Mutations at the interface of an antibody Fv with ribosomal protein uL24

A lysine in a cysteine-bearing loop was the most distinctive residue of the site on the target, bacterial large ribosomal subunit protein uL24. In the starting model, it lay among aromatic and acidic side chains of the antibody. Binding was never measured, and every structure and effect described here came from computational prediction.

Target sequence: MPARIKKGDNVTVLSGKDKGRGGKVLRVYPKDKLLLIEGINLKKRHRRPRKAGEKGSIVQMPAPMPISKVMIQCPNCQKAARVKIKIMDNGEKKRSCKKCEVEF

Starting Fv: VH: EVQLVQSGAEVKKPGSSVKVSCKASGYTFTSFFIHWVRQAPGQGLEWIGEIFPKRDTANYNQKFKDRATLTVDKSTSTAYMELSSLRSEDTAVYYCARDRSRNSAFDYFAIWGQGTLVTVSS VL: DIQMTQSPSSVSASVGDRVTITCKASQGVNIAFAWYQQKPGKSPKLLIYAAGRLESGVPSRFSDSGSGTDFTLTISSLQPEDFATYFCQQSFSDTDTFGGGTKVEIK

Structure prediction before any mutation:
């Protein structure tokens, strides 16, 4: 089974305007095969005023993007992890970094 | 300013060893891999290996695994490459190099030392 | 190891010419691909990283196209300072490898 990307993982972007950049995964949408990445795929969003008389604002927020456009980065050495998944007898999965061998 | 400054040129006899230094400045030394790359006269580039100072973890090109040793001294922000059992074909310019950014998932060598010529002759 | 085959080994061109250099990897390298420029007596200089992103300070006449295994460096209008040797590089596998180089000579 391939390694699954989890909330809190660091990932690198493989295609699009953010190609070669990376960030922390804020949320995964497994059924839609999408994720949100901190600082990546930013879109301008209009924020409504919170009370009468205030002007609205424009903020930048991450938008969902395909999981297929990213790779996991090792939390220890930051390199793209070619991970091996080991399924334990209890069903737990472990990922390890090929470059520095840390489990994560 | 980020810099990698290497030790000076060396002339060595076959069968001996050489240790090249690479002093880093202008960044957090422990946060980046240091890579070693060599270039024989008139030839292309050959990756020797890498070391991650934070964990003191080295990985080597299989060609050099039995003769090359990569180390770091964190207190002086200095990386070292030692090559033993030298032969004439080891005559090359030896470079240290660093990735372009701390979060670089692949090796893109944006910062290079000036190179150290090692000449192996009798 | 992933072998990187670069062609041509040399090219002679005039200022203003469009120059293309190709690099073929023996296996797919995804975005783990870069181009370097090296002038005589100098260290290599990163030009393009992540299979197409231009490094800061590199003129826009340099570009990269291709994907997977086949990549092309283009210099859209050759300048006198572009006299150099160019190397491709992959870092997808456990061992980084470089192409054999392409020497660009200005007529």
């Amino acid at each position: 089974m391939p390694a699954r990307i989890k909330k809190g993982d660091n990932v690198t972007v493989l295609s699009g305007k953010d190609k070669g950049r990376g960030g922390k995964v804020l949320r995964v949408y497994p059924k839609d095969k999408l994720l949100l990445i901190e600082g990546i795929n930013l879109k301008k969003r209009h924020r409504r005023p919170r009370k009468a008389g205030e002007k609205g604002s424009i903020v930048q927020m991450p938008a969902p993007m395909p999981i297929s456009k990213v790779m996991i980065q090792c939390p220890n050495c930051q390199k793209a992890a070619r991970v091996k998944i080991k399924i334990m007898d209890n069903g737990e999965k472990k990922r390890s970094c090929k470059k520095c061998e840390v489990e994560f | 300013e980020v810099q990698l400054v290497q030790s000076g040129a060396e002339v060595k006899k076959p069968g001996s060893s050489v240790k090249v230094s690479c002093k880093a400045s202008g960044y957090t030394f422990t946060s980046f891999f240091i890579h070693w790359v060599r270039q024989a006269p008139g030839q292309g580039l050959e990756w020797i290996g890498e070391i991650f100072p934070k964990r003191d973890t080295a990985n080597y090109n299989q060609k050099f695994k039995d003769r090359a040793t990569l180390t770091v001294d964190k207190s002086t922000s200095t990386a070292y490459m030692e090559l033993s059992s030298l032969r004439s074909e080891d005559t090359a310019v030896y470079y240290c190099a660093r990735d372009r950014s701390r979060n670089s998932a692949f090796d893109y060598f944006a910062i290079w030392g000036q190179g150290t010529l090692v000449t192996v002759s009798s | 190891d992933i072998q990187m085959t670069q062609s041509p080994s040399s090219v002679s061109a005039s200022v203003g010419d469009r120059v293309t250099i190709t690099c073929k990897a023996s296996q797919g390298v995804n975005i783990a691909f870069a181009w370097y420029q090296q002038k005589p007596g100098k260290s290599p200089k990163l030009l393009i990283y992540a299979a197409g992103r231009l490094e800061s300070g590199v003129p826009s006449r340099f570009s990269d196209s291709g994907s997977g295994t086949d990549f092309t460096l283009t210099i859209s209008s050759l300048q006198p300072e572009d006299f150099a040797t160019y190397f491709c590089q992959q870092s997808f596998s456990d061992t980084d490898t470089f192409g054999g180089g392409t020497k660009v000579e200005i007529k």

Antibody residues are marked HC (heavy chain) or LC (light chain) and numbered sequentially along each chain. Unmarked residues, such as that lysine, Lys79, belong to the target. Each trial was made from, and compared with, the parent, meaning the best design up to that point.

Trial 1. HC p.Arg55Pro changed a residue that grazed Asn76, and LC p.Asp94Ser removed the salt-bridge partner of Lys98. The variant greatly underperformed in silico and could not be placed reliably on the target. Either the lost charge pair or a proline-constrained CDR-H2 may have been responsible.

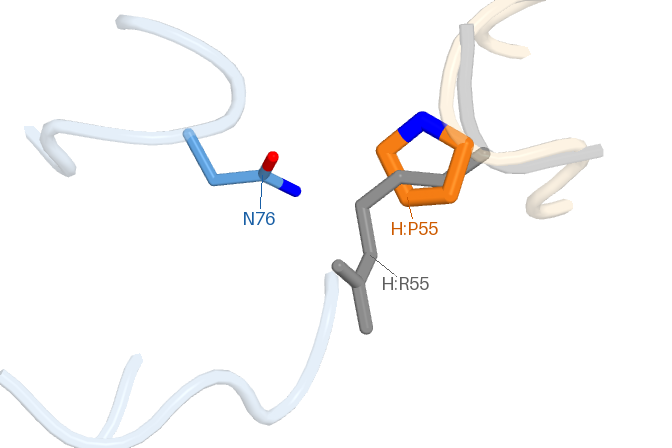
HC p.Arg55Pro near Asn76, with the variant superimposed on the parent's pose (old side chain gray, new side chain orange, target residues blue). Dashes in these pictures mark polar contacts in a single prediction; some don't hold up in repeat predictions, and the text doesn't count them.

Trial 2. HC p.Asn103Leu was paired with LC p.Ile31Met. The asparagine's backbone had hydrogen-bonded to Gln73, while the isoleucine had rested against Leu14 and Lys19. Predicted binding weakened sharply, and no dependable pose emerged. Leucine can offer the same backbone bond and methionine is still nonpolar, so the contacts did not explain the loss.

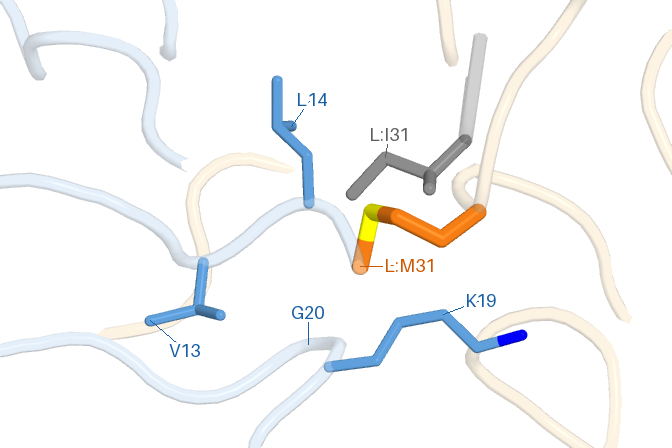
LC p.Ile31Met with Val13, Leu14, Lys19 and Gly20.

Trial 3. HC p.Phe52Val altered a ring lying against Asn76 and Cys77. HC p.Phe106Asp altered a residue that touched Ala80 and bonded to Lys79 through its backbone. The calculation strongly disfavored the pair and left the complex uncertain. Reduced aromatic packing at either position was a plausible cause.

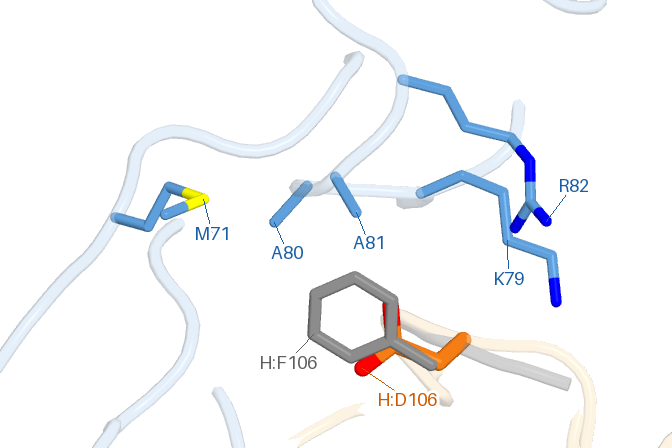
HC p.Phe106Asp with Met71, Lys79, Ala80 and Arg82.

Trial 4. HC p.Asp99Glu lengthened a salt-bridge partner of Lys79. HC p.Ala105Pro replaced a residue that nestled against Thr12, Gln73 and Ala80 and shared a backbone hydrogen bond with Ala80. The design was predicted to bind far worse, with no trustworthy pose. The longer acid may have fitted Lys79 poorly, although the mutations were not separated.

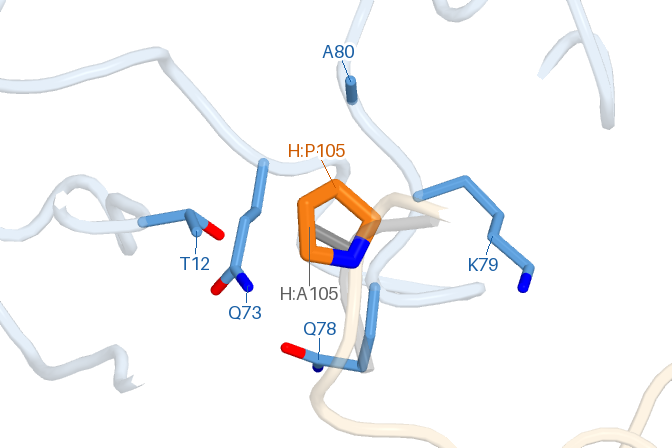
HC p.Ala105Pro with Thr12, Gln73 and Ala80.

Trial 5. HC p.Phe33Asp put an acid where a ring had covered Cys77 and Lys79, and LC p.Ile31Leu reshaped the side chain facing Leu14 and Lys19. The modelled interface deteriorated severely, leaving new contacts undefined. The cost of burying a carboxylate, or the shifted branch point of leucine, could have contributed.

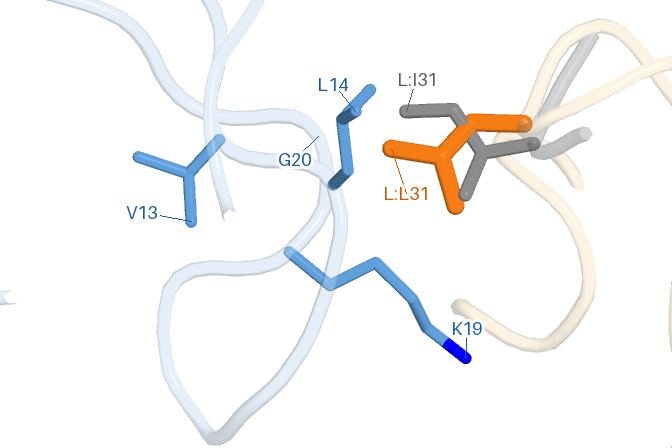
LC p.Ile31Leu near Leu14 and Lys19, with the variant superimposed on the parent's pose.

Trial 6. HC p.Phe52Asn removed the ring beside Asn76 and Cys77, while HC p.Ala105Phe introduced one where alanine had met Thr12, Gln73 and Ala80. This combination underperformed by a wide margin in silico, and its placement was unreliable. A bulky ring may have been hard to accommodate where the backbones approached closely, compounding any packing lost in CDR-H2.

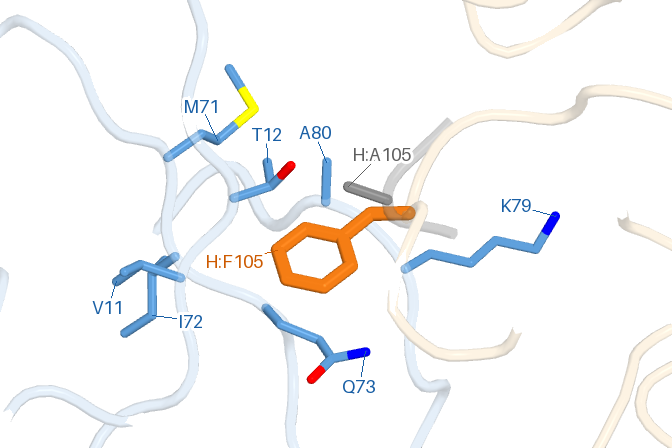
HC p.Ala105Phe with Thr12, Met71, Gln73 and Ala80.

Trial 7. HC p.Ala105Asn placed an amide at the same contact with Thr12, Gln73 and Ala80, and LC p.Gly52Glu replaced a glycine at the fringe of Lys19. Together they were predicted to weaken binding greatly. No credible pose was found. Asparagine may have been too polar for the alanine's niche, or CDR-L2 may have needed the flexibility of glycine.

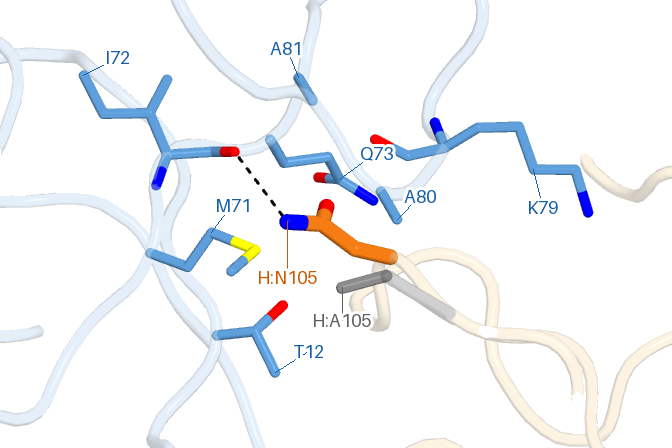
HC p.Ala105Asn with Thr12, Gln73, Lys79 and Ala80.

Trial 8. HC p.Ser104Thr and HC p.Ala105Glu changed neighbors whose backbones had bonded to Lys79 and Ala80, respectively. The variant was heavily disfavored by the calculation and lacked a well-defined pose. Branching at the first position might have distorted CDR-H3, while a charge at the second might have been costly to shield from water.

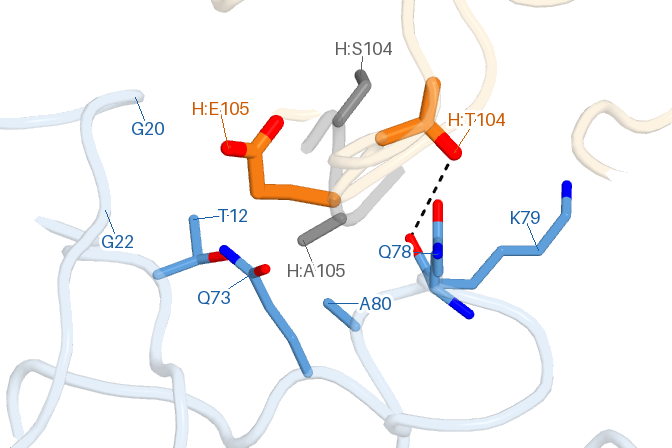
HC p.Ser104Thr and HC p.Ala105Glu with Thr12, Gln73, Lys79 and Ala80.

Trial 9. LC p.Ile31Val shortened the side chain against Leu14 and Lys19, and LC p.Ala50Trp enlarged one that had just reached Lys19 and Gly20. Much worse binding was predicted, without a reliable arrangement of the partners. Crowding by tryptophan and thinner packing by valine were both possible explanations.

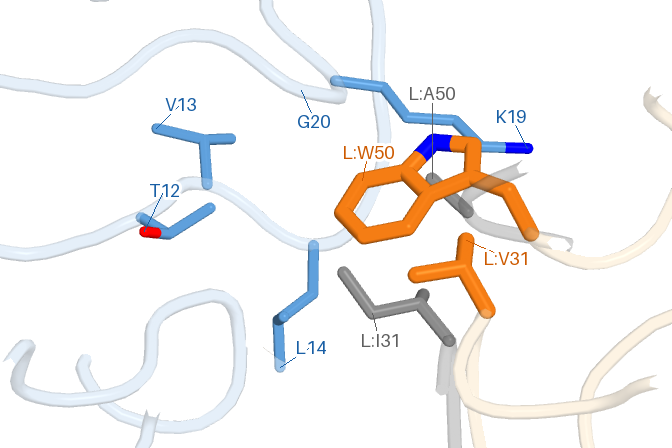
LC p.Ile31Val and LC p.Ala50Trp with Leu14, Lys19 and Gly20.

Trial 10. LC p.Ala51Asp added a charge to a residue whose backbone had bonded to Lys19, while LC p.Asp94Arg reversed the charge paired with Lys98. The modelled interface deteriorated markedly, and the pose became uncertain. Repulsion from Lys98 was a reasonable inference, and trial 1 had also removed this acid, but each trial included another mutation.

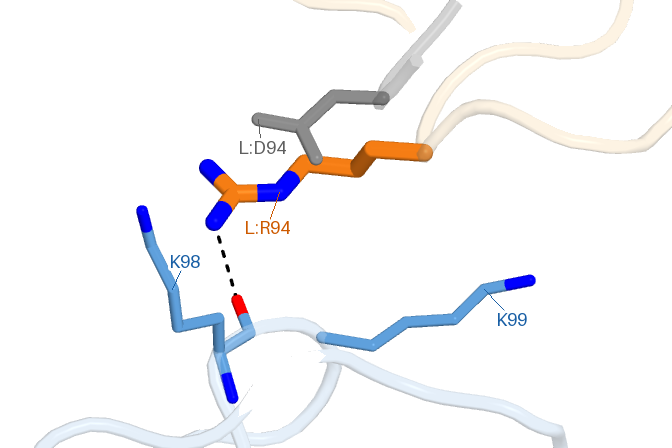
LC p.Asp94Arg with Lys98 and Lys99.

Trial 11. HC p.Asp99Glu was combined with HC p.Ser104Ile. Both original residues had engaged Lys79, the aspartate by a salt bridge and the serine through its backbone. The variant underperformed in silico, though less drastically than the preceding ones. Its contacts could not be assigned with confidence, but either larger side chain may have disturbed the fit around the lysine.

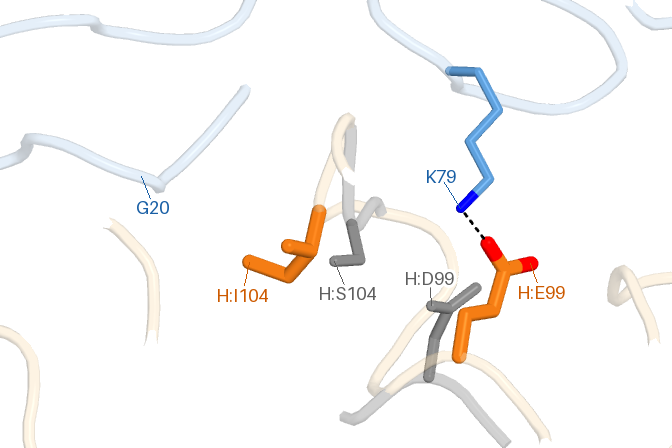
HC p.Asp99Glu and HC p.Ser104Ile with Gly20 and Lys79.

Trial 12. HC p.Phe106Tyr added a hydroxyl to the ring on Ala80, and LC p.Gly52Ser added a small side chain where glycine had brushed Lys19. The calculation strongly disfavored the result and gave no dependable pose. The parent's contacts offered little explanation, although the loss of this glycine was shared with trial 7.

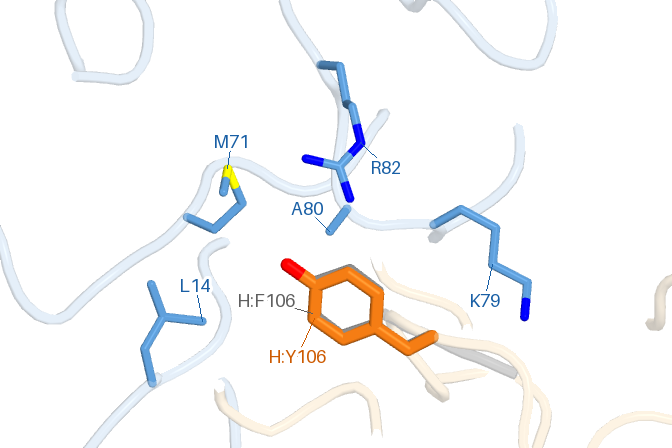
HC p.Phe106Tyr with Leu14, Met71, Lys79 and Ala80.

Trial 13. HC p.Thr57Val exchanged a hydroxyl for a methyl at a marginal contact with Lys99 and Cys100. HC p.Ala105Pro again replaced the alanine against Thr12, Gln73 and Ala80. The variant outperformed the parent in silico, and both mutations were carried forward. HC Val57 lay against Cys100 and Glu101, while HC Pro105 still touched Thr12 and Ala80 and kept the backbone bond. HC Phe106 reached Leu14 as LC Ile31 left it, and hydrogen bonds from LC Ala51 to Lys19 and from LC Arg53 to Lys17 disappeared. Better nonpolar packing or a stiffer CDR-H3 may have outweighed these losses. Since proline was tolerated here, suspicion in trial 4 fell mainly on the glutamate.

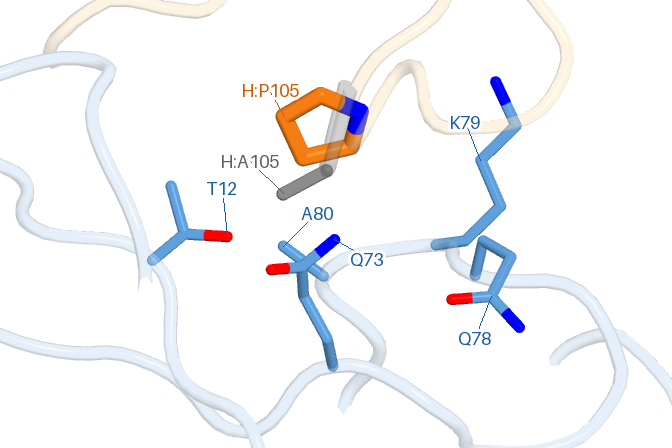
HC p.Ala105Pro with Thr12, Gln73, Lys79 and Ala80.

Trial 14. HC p.Phe33Ser removed a ring that contacted Cys77, Lys79 and Lys99 in the parent, and HC p.Asn59Arg replaced an amide bonded to the backbone of Lys99. The design was predicted to bind far better and became the parent. In a shifted pose, HC Ser33 only skimmed Cys77 and Lys79, while HC Arg59 lay along Lys99 and Cys100 despite the nearby like charge. HC Glu50 switched its salt bridge from Lys99 to Lys79, and HC Phe52 traded Cys100 for Gln78. HC Arg55 settled against Asn76, which lost its hydrogen bond with HC Lys54. The smaller serine may have let HC Glu50 approach Lys79 while arginine supplied packing, but neither mutation was tested alone.

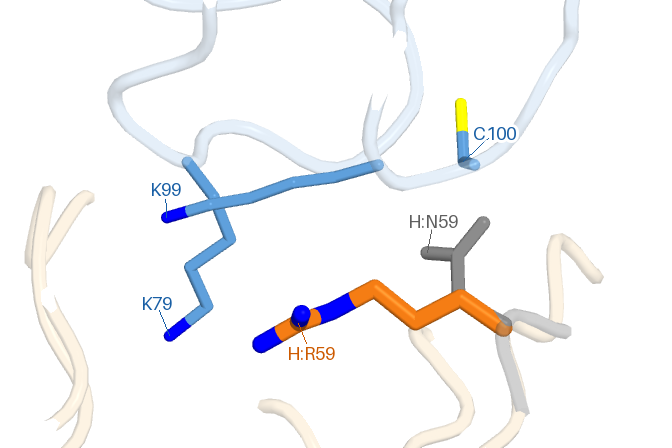
HC p.Asn59Arg with Lys79, Lys99 and Cys100, with the earlier binder superimposed on the variant's pose.

Trial 15. LC p.Asn30Leu replaced a residue that touched Leu14 and hydrogen-bonded to its backbone, and LC p.Ser93Gln extended one at the edge of Lys99. The pair was predicted to weaken binding, so the parent was retained. Leucine kept the packing without the hydrogen bond, and glutamine remained peripheral. Lys99 gained a bond to the backbone of LC Phe92 but lost its packing with LC Asp94. The missing bond to Leu14 was a likely contributor.

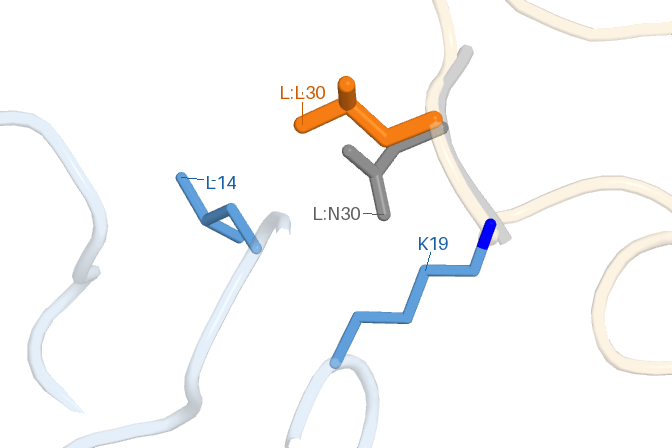
LC p.Asn30Leu with Leu14 and Lys19.

Trial 16. HC p.Phe52Gln changed the ring against Cys77 and Gln78, and HC p.Pro105Asn changed the residue touching Thr12 and bonded to Ala80. The modelled interface deteriorated greatly, and neither mutation was kept. Glutamine hydrogen-bonded to the backbone of Cys77, and asparagine bonded to Thr12 and Gln73 while preserving the link to Ala80. However, HC Val57 left Cys100, and the backbone bonds from HC Asn103 to Gln73 and from HC Ser104 to Lys79 vanished. The new polar contacts apparently did not compensate for the disrupted fit around them.

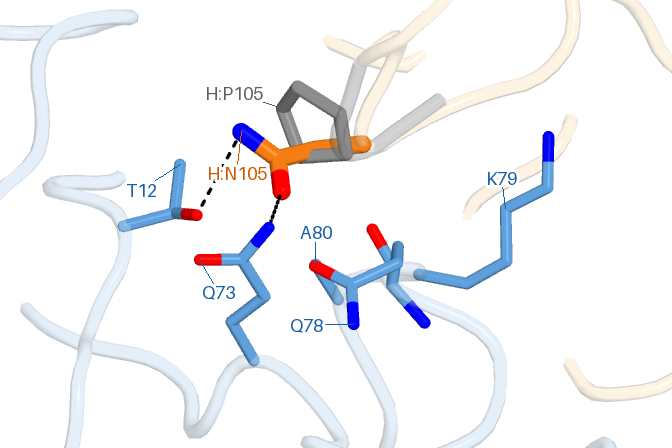
HC p.Pro105Asn with Thr12, Gln73, Lys79 and Ala80.

The best design was that of trial 14, which carried HC p.Phe33Ser, p.Thr57Val, p.Asn59Arg and p.Ala105Pro with an unchanged LC. It was predicted to bind far better than the starting Fv, and its interface was modelled with confidence.

Final Fv: VH: EVQLVQSGAEVKKPGSSVKVSCKASGYTFTSFSIHWVRQAPGQGLEWIGEIFPKRDVARYNQKFKDRATLTVDKSTSTAYMELSSLRSEDTAVYYCARDRSRNSPFDYFAIWGQGTLVTVSS VL: DIQMTQSPSSVSASVGDRVTITCKASQGVNIAFAWYQQKPGKSPKLLIYAAGRLESGVPSRFSDSGSGTDFTLTISSLQPEDFATYFCQQSFSDTDTFGGGTKVEIK

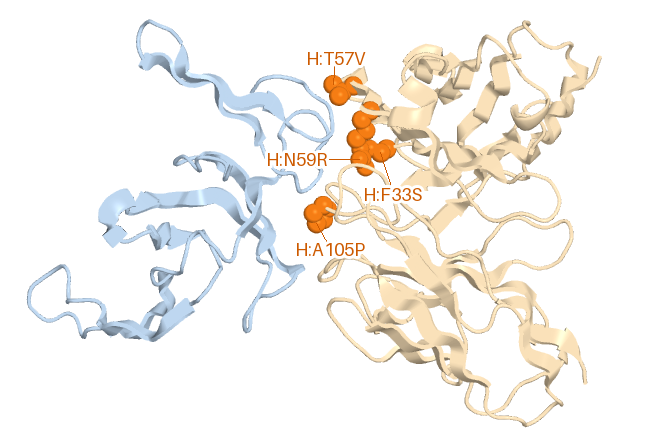
The final complex, with the target in pale blue, the binder in pale orange and side chains differing from the start as orange spheres.

The predictions favored an acidic collar around Lys79, formed by HC Glu50, HC Asp99 and HC Asp107, with outlying salt bridges from LC Asp94 to Lys98 and from HC Lys65 to Glu101. The CDR-H3 backbone held Gln73, Lys79 and Ala80, with a compact, nonpolar residue preferred at HC 105. Favored packing came from phenylalanines at HC 52 and HC 106, valine at HC 57, and arginine at HC 59 combined with a small residue at HC 33. On the other chain, LC Asn30 supplied an amide for the Leu14 backbone, LC Ile31 covered Lys19, and LC Phe92 met Leu14 and Met71.

Disfavored designs put bulky or polar residues at HC 105, removed the ring at HC 52, lengthened HC Asp99, branched HC Ser104, lost the acid at LC 94, or replaced HC Phe106, LC Ile31 or LC Gly52. Because every trial paired mutations, these preferences for individual positions remained inferences.